# Side-chain changes in a minibinder against a MarR family regulator

A tryptophan on the target's C-terminal tail was the most distinctive residue of this site, which also took in a helical face lined with threonines and basic side chains. The target was a bacterial transcriptional regulator of the MarR family, and the binder was a three-helix minibinder of 73 residues.

Target sequence: MTDKASATAATTARAGDGQARPKAPFAATLAEMDGRCNCTASRRATRYLTAAYDKALTPVGLRTTQFNILHRLALGGRTTITALSQRIAMDRTTLATNLKPLERDGLLVVRSSDTDRRARAVEITEAGLERLEAAVPLWKAAQDQFESTFGASEAAELRAALRAVLETGFDPWAE

Starting binder: QINYESEELRRYEIREHLRDVRDLGLSEKEALEIIEWLIEDSKGDPKVNRFYKKAYEELQELIKNGLVDKFIQ

Structure prediction before any mutation:
Amino acid sequence: MTDKASATAATTARAGDGQARPKAPFAATLAEMDGRCNCTASRRATRYLTAAYDKALTPVGLRTTQFNILHRLALGGRTTITALSQRIAMDRTTLATNLKPLERDGLLVVRSSDTDRRARAVEITEAGLERLEAAVPLWKAAQDQFESTFGASEAAELRAALRAVLETGFDPWAE
Amino acid sequence: QINYESEELRRYEIREHLRDVRDLGLSEKEALEIIEWLIEDSKGDPKVNRFYKKAYEELQELIKNGLVDKFIQ
């Protein structure tokens, strides 16, 4: 019978520089894992695109998330936080937090609902529409720059795959 | 369906909220006001309403005790 203590000791070693280093076959396993983590890959891509699009929108003073909120409000009109959250697939808390600076800057308003006595409605203002309009050519330039390098078909496939991720049932907060 | 009775979820949501608040340059007062808004918006759904009421109480306690920085690491 193989000694389990001996097998365990074979997974690590110290190199000549004093660093702990994995031994074969553990080292080979680690090499095979490289680049394959879905969580890490998605997070790195998200951070990259967010930084790039936020930079592109700097001249109009919007972050990418705020641009998306204003865009959804312009398309759908007055709505509640809950309904907007569902339309943009953003949890309610994150949405509410991101709405606050937009309200403070006068780009949207929060009103008492005229049909629901207790719910508040969110509505884009004329200033918000003007800011959104100014942002559109900057957003288009970022889209064009990304897709000219990455490929337009490849970008569409990426968006479809990302939507599919949300449908996996892998949600840690589900019952 | 989301388990709004989960303490783990509530603490996760408070932590992410506080990180967003800091990233957006909002105050602790504004952080509380946002949760108040969510309490009002959720009055039609008792489970969600209770979730945000508990979140408000926990956030208020973190602020009172000076534990926000420690809580979000």

All structures and binding effects here were computed, and only experiments could confirm them. Each design was made from the best one so far, called the parent sequence, and compared with it.

## Design 1: E30M

Binder E30, on helix 2, formed a salt bridge with target R104. With E30M, the binder was predicted to grip the target less well. The variant could not be placed reliably, but methionine has no charge to offer an arginine, so losing the salt bridge was a plausible cause.

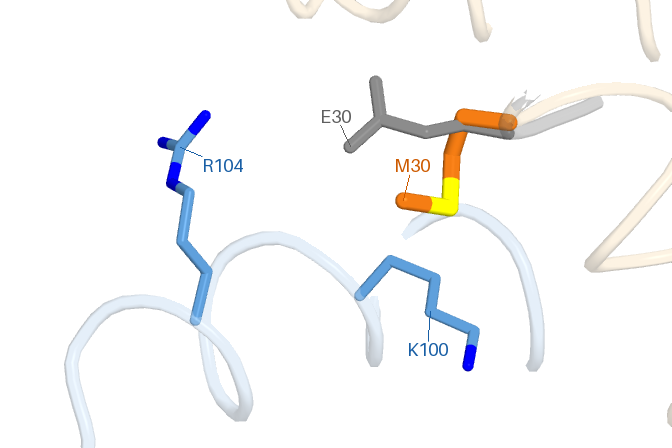
E30M, with the old side chain in gray, the new one in orange, and target K100 and R104 in blue. Dashes in these pictures mark polar contacts in a single prediction; some don't hold up in repeat predictions, and the text doesn't count them.

## Design 2: V48Q

Binder V48, on helix 3, rested against target R92. The modelled complex with V48Q was likely looser than the parent's. No dependable binding geometry emerged. Perhaps a long, polar glutamine suited the arginine's hydrocarbon stem less than a compact valine did.

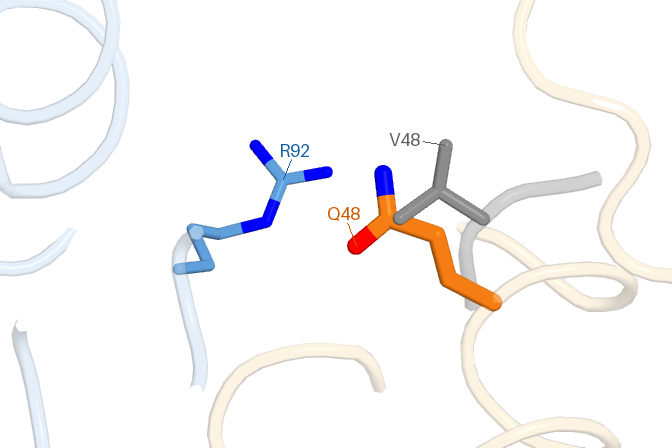
V48Q beside target R92.

## Design 3: I2K

Binder I2, in the N-terminal loop, only grazed target W173 and E175. Taken on its own, I2K was predicted to favor binding strongly, and it entered the parent sequence.

The lysine formed a salt bridge with target D91, while binder N3 lost its backbone hydrogen bond to target W173. D91 also lay near the binder's negatively charged E13, so the lysine may have both added an attraction and eased a repulsion.

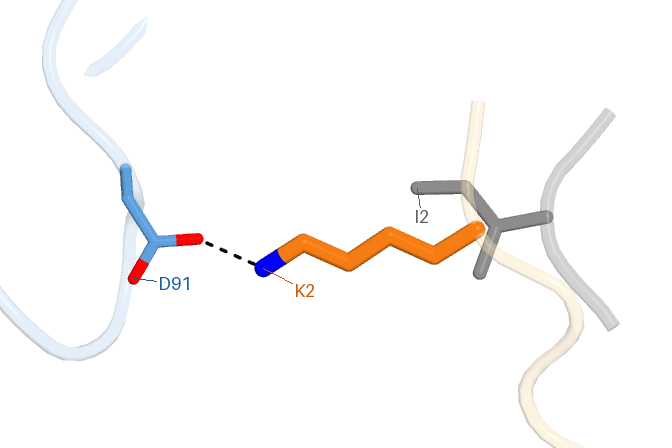
I2K and target D91, with the old binder laid onto the new pose.

## Design 4: Q1R

In this parent, the binder's terminal Q1 brushed target W173 and A174. With Q1R, the predicted grip was about the same, and the change was not kept. The arginine lay against target P172 and W173 and hydrogen-bonded to the P172 backbone. Such contacts may be worth little at a mobile chain end.

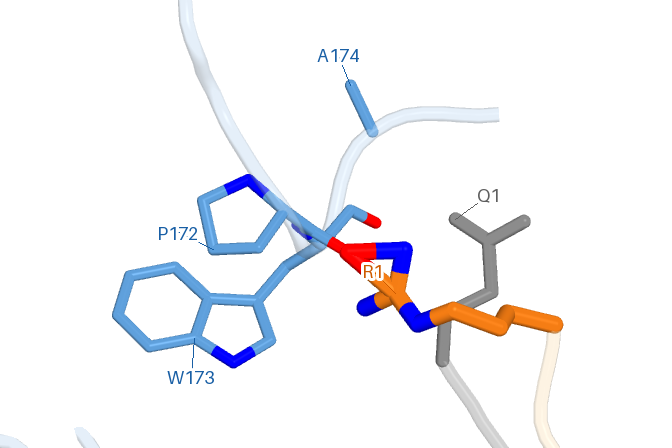
Q1R and target P172, W173 and A174, with the old binder laid onto the new pose.

## Design 5: D41N

Binder D41, on helix 2, touched target I81 and hydrogen-bonded to the backbone of I81 and T82 and to the T82 side chain. The complex bearing D41N was predicted to be far looser than the parent's, with no trustworthy pose.

Asparagine is nearly the same size as aspartate, but it drops the charge and swaps an accepting oxygen for a donor group. This spot probably needed the full carboxylate to accept its hydrogen bonds.

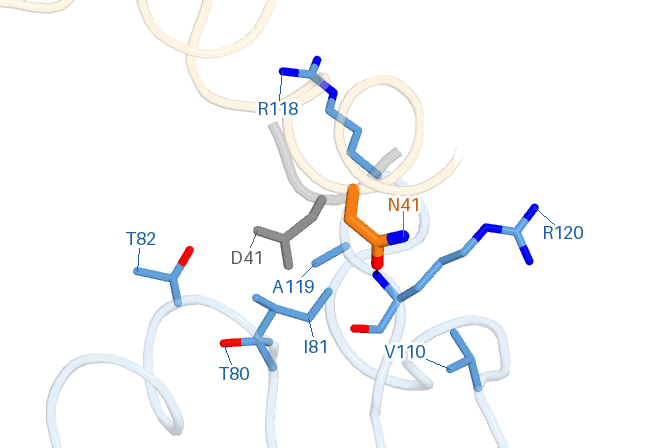
D41N among target residues including T80, I81 and T82.

## Design 6: E30I+E40N

On binder helix 2, E30 leaned on target K100 and paired with R104, while E40 touched target S112 and R120. Taken together, E30I+E40N appeared to disfavor predicted binding heavily. The binder found no convincing placement. Removing two acids that faced basic residues could explain this, though neither change was tested alone.

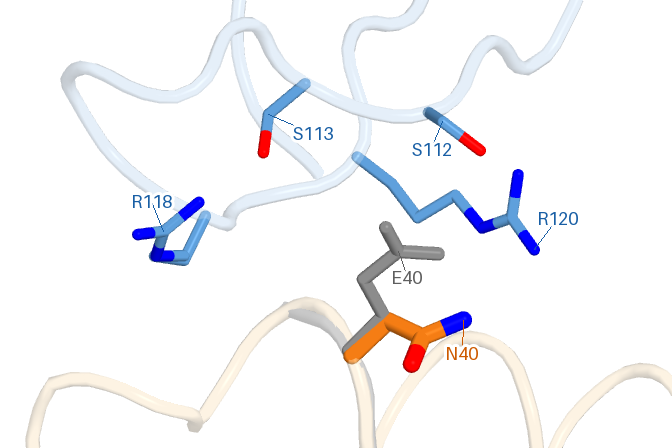
E40N and target S112, S113, R118 and R120, with the variant laid onto the earlier design's pose.

## Design 7: Q1N+H17F

Binder Q1 still skimmed the target's tail, and H17, on helix 1, sat against target T93 and T97 and hydrogen-bonded to T97. With Q1N+H17F, the binder was expected to grip better, and both changes were carried forward.

N1 settled against target W173, and F17 covered both threonines without the hydrogen bond. Binder D20 lost contact with target T97, as did binder L24 with target N98. The phenyl ring may have suited the threonine methyl groups, but either change could have supplied the gain.

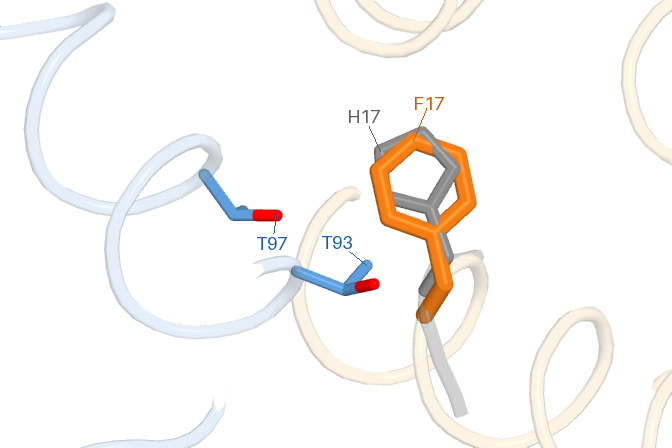
H17F with target T93 and T97.

## Design 8: L26I

Binder L26, in the loop between helices 1 and 2, touched target K100 and P101. The computed complex with L26I was likely looser than the parent's.

Isoleucine kept target K100 but traded P101 for T97, and the backbone of binder G25 gained a hydrogen bond to target R104. Branching closer to the backbone may have fitted this turn less comfortably.

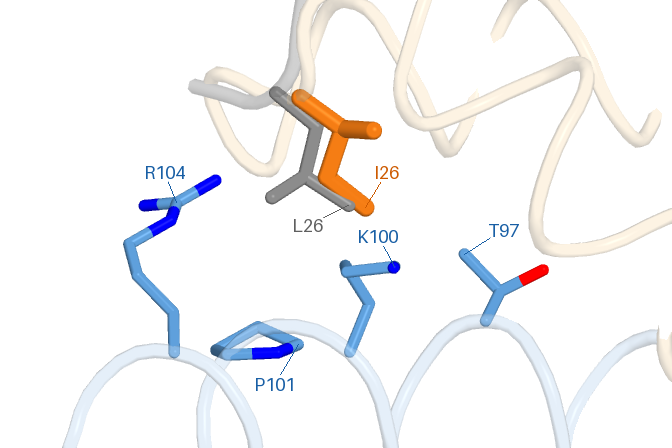
L26I with target T97, K100, P101 and R104.

## Design 9: L24N+Y52L

Binder L24, on helix 1, rested on target T97. Binder Y52, on helix 3, lay against target R92 and hydrogen-bonded to T93. As a pair, L24N+Y52L was predicted to disfavor binding strongly.

N24 hydrogen-bonded to target R63 and touched P101, while L52 made no lasting target contact. Binder D20 regained target T97, but K2 and E13 parted from target D91. Losing the tyrosine's contacts and the K2 salt bridge probably outweighed the gains, though the cost could not be divided between the changes.

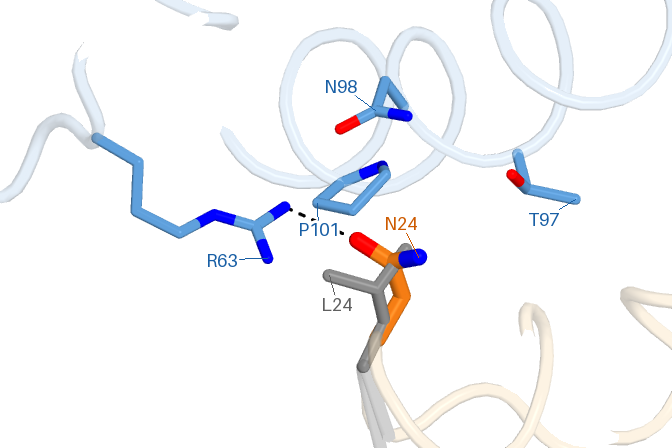
L24N with target R63, T97, N98 and P101.

## Design 10: V21Y

Binder V21, on helix 1, only just reached target T97. With V21Y, the modelled grip was far worse. Tyrosine made the same marginal contact, so the interface did not explain the drop. The large ring may have disturbed the binder's own packing.

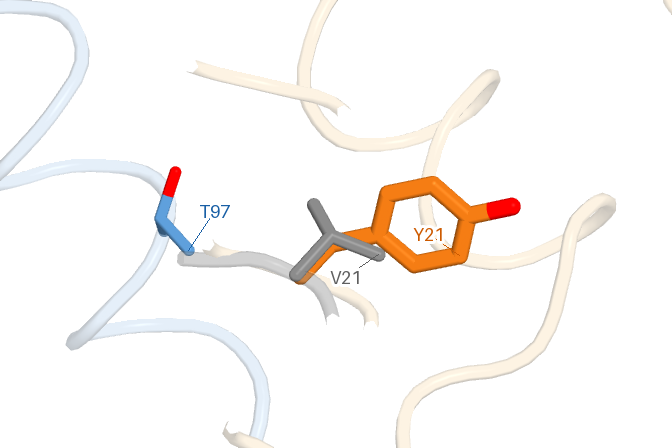
V21Y near target T97.

## Design 11: E16Q+I63F

Neither binder E16, on helix 1, nor I63, on helix 3, touched the target consistently. The complex bearing E16Q+I63F was predicted to be tighter than the parent's, and both changes were kept.

The new side chains made no stable target contacts either. An indirect effect on charge or fold stability was possible, but it could not be assigned to one change.

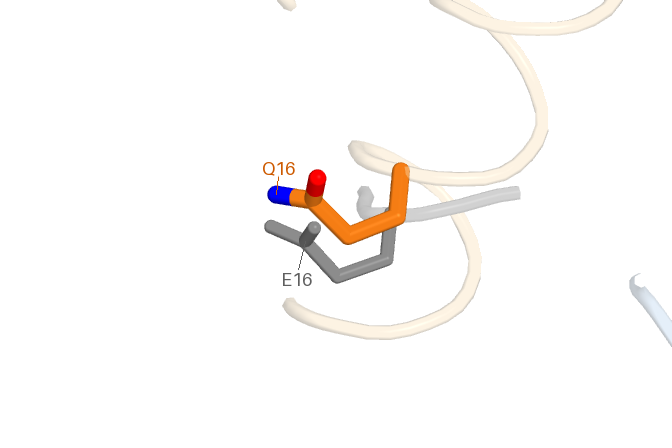
E16Q, with no target residue close enough to be drawn.

## Design 12: L38H

Binder L38, on helix 2, nestled against target R92, T93 and A96. By itself, L38H appeared to weaken predicted binding greatly.

Histidine kept R92 and T93 and hydrogen-bonded to the latter, but lost A96. Binder D20 picked up target T97, and L24 reached target R63 and N98. Meanwhile binder K2 and E13 left target D91, and E30 came off target K100. A polar ring probably fitted this nonpolar contact poorly and shifted the interface.

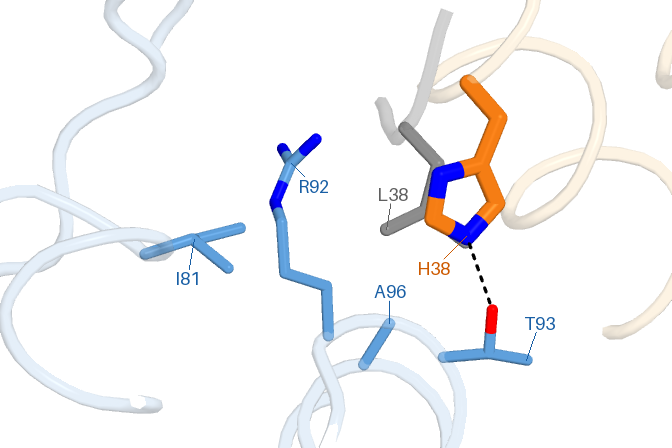
L38H with target I81, R92, T93 and A96.

## Design 13: L38V+E40I

Binder L38 spanned target R92, T93 and A96, while nearby E40 now scarcely met target R118. With L38V+E40I, the binder was predicted to grip far less well.

V38 reached only target R92. I40 touched target A119 and R120, and binder D41 gained a salt bridge with target R92. Valine may simply have been too short, which would fit the loss of A96 seen with histidine, although E40I could also have contributed.

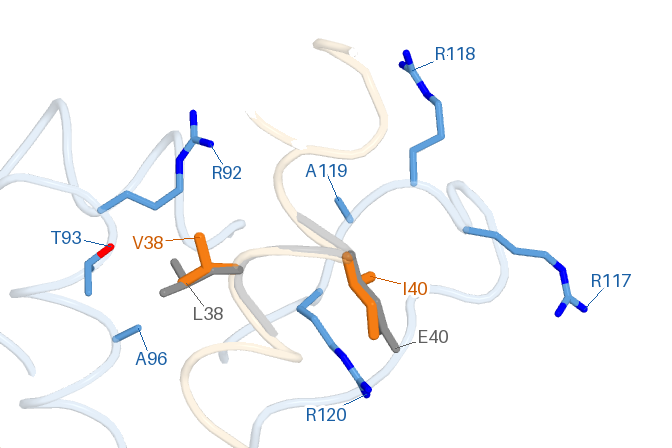
L38V+E40I with target residues including R92, T93, A96, R118, A119 and R120.

## Design 14: P46E

Binder P46, on helix 3, had no persistent target contact. The modelled complex with P46E was likely no different in strength from the parent's, and proline stayed. Glutamate did not engage the target either, which probably explained the indifference.

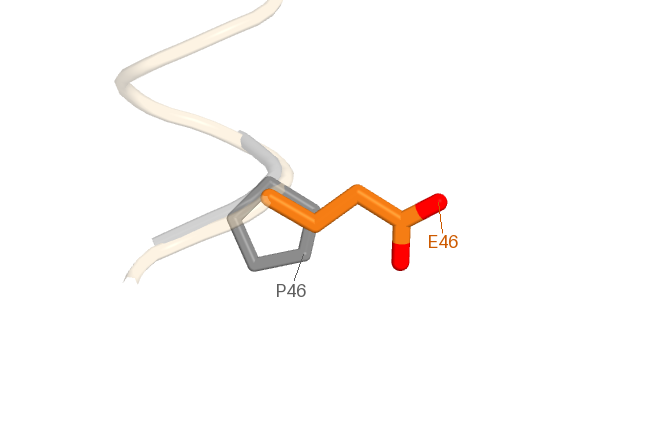
P46E, with no target residue near enough to be drawn.

## Design 15: E30D+D41V

On binder helix 2, E30 met target K100 and R104, and D41 hydrogen-bonded to target I81 and T82. In combination, E30D+D41V was predicted to disfavor binding.

D30 preserved the K100 contact and the R104 salt bridge. V41 gave up the aspartate's bonds, instead touching target R120 and making a backbone hydrogen bond with R92. Binder D23 and L24 gained target R63, and L26 gained target P101, but K2 and E13 left target D91 and F17 left target T93. Given the D41N result, D41V was the likelier cause, though it was not isolated.

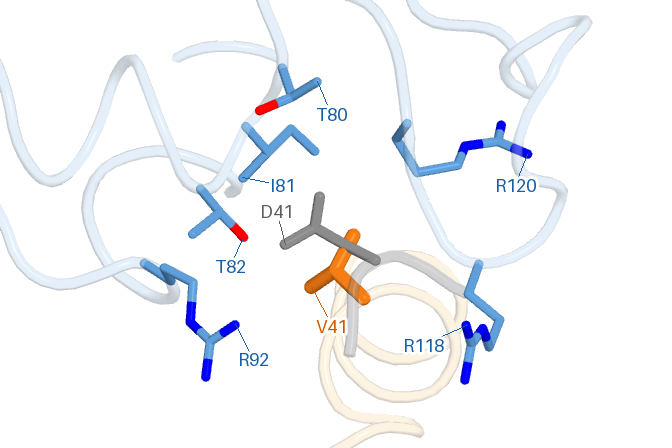
D41V with target T80, I81, T82, R92, R118 and R120.

## The final binder

Design 11 was the best overall. It carried Q1N+I2K+E16Q+H17F+I63F and was predicted to bind far better than the starting binder, through a confidently modelled interface.

Final sequence: NKNYESEELRRYEIRQFLRDVRDLGLSEKEALEIIEWLIEDSKGDPKVNRFYKKAYEELQELFKNGLVDKFIQ

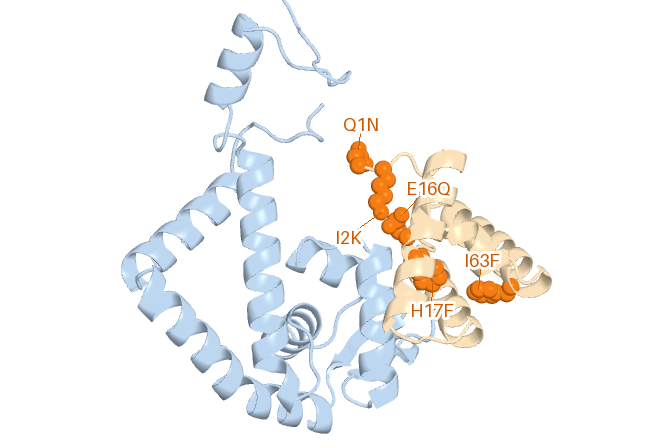
The whole final complex, with the target in pale blue, the binder in pale orange and the side chains that differ from the start as orange spheres.

## What this target wants from a binder

The predictions favored a largely nonpolar center over the target helix running from R92 to K100. Binder F17, L24, L26, I34 and L38 supplied it, with leucine preferred at 26 and 38, and Y52 added a hydrogen bond to target T93. Binder W37, never varied, covered target I81, L99, K100, E103 and V110.

Around that center, they favored matched polar groups: a lysine at binder position 2 for target D91, an acid at 30 for target R104, and an aspartate at 41 for target I81 and T82. Binder E33, also unvaried, paired with target K100.

They argued against neutral residues at binder positions 30 and 41, a bulky ring at 21, and a polar or possibly a shorter side chain at 38. New contacts elsewhere did not rescue predicted binding when these positions were disturbed.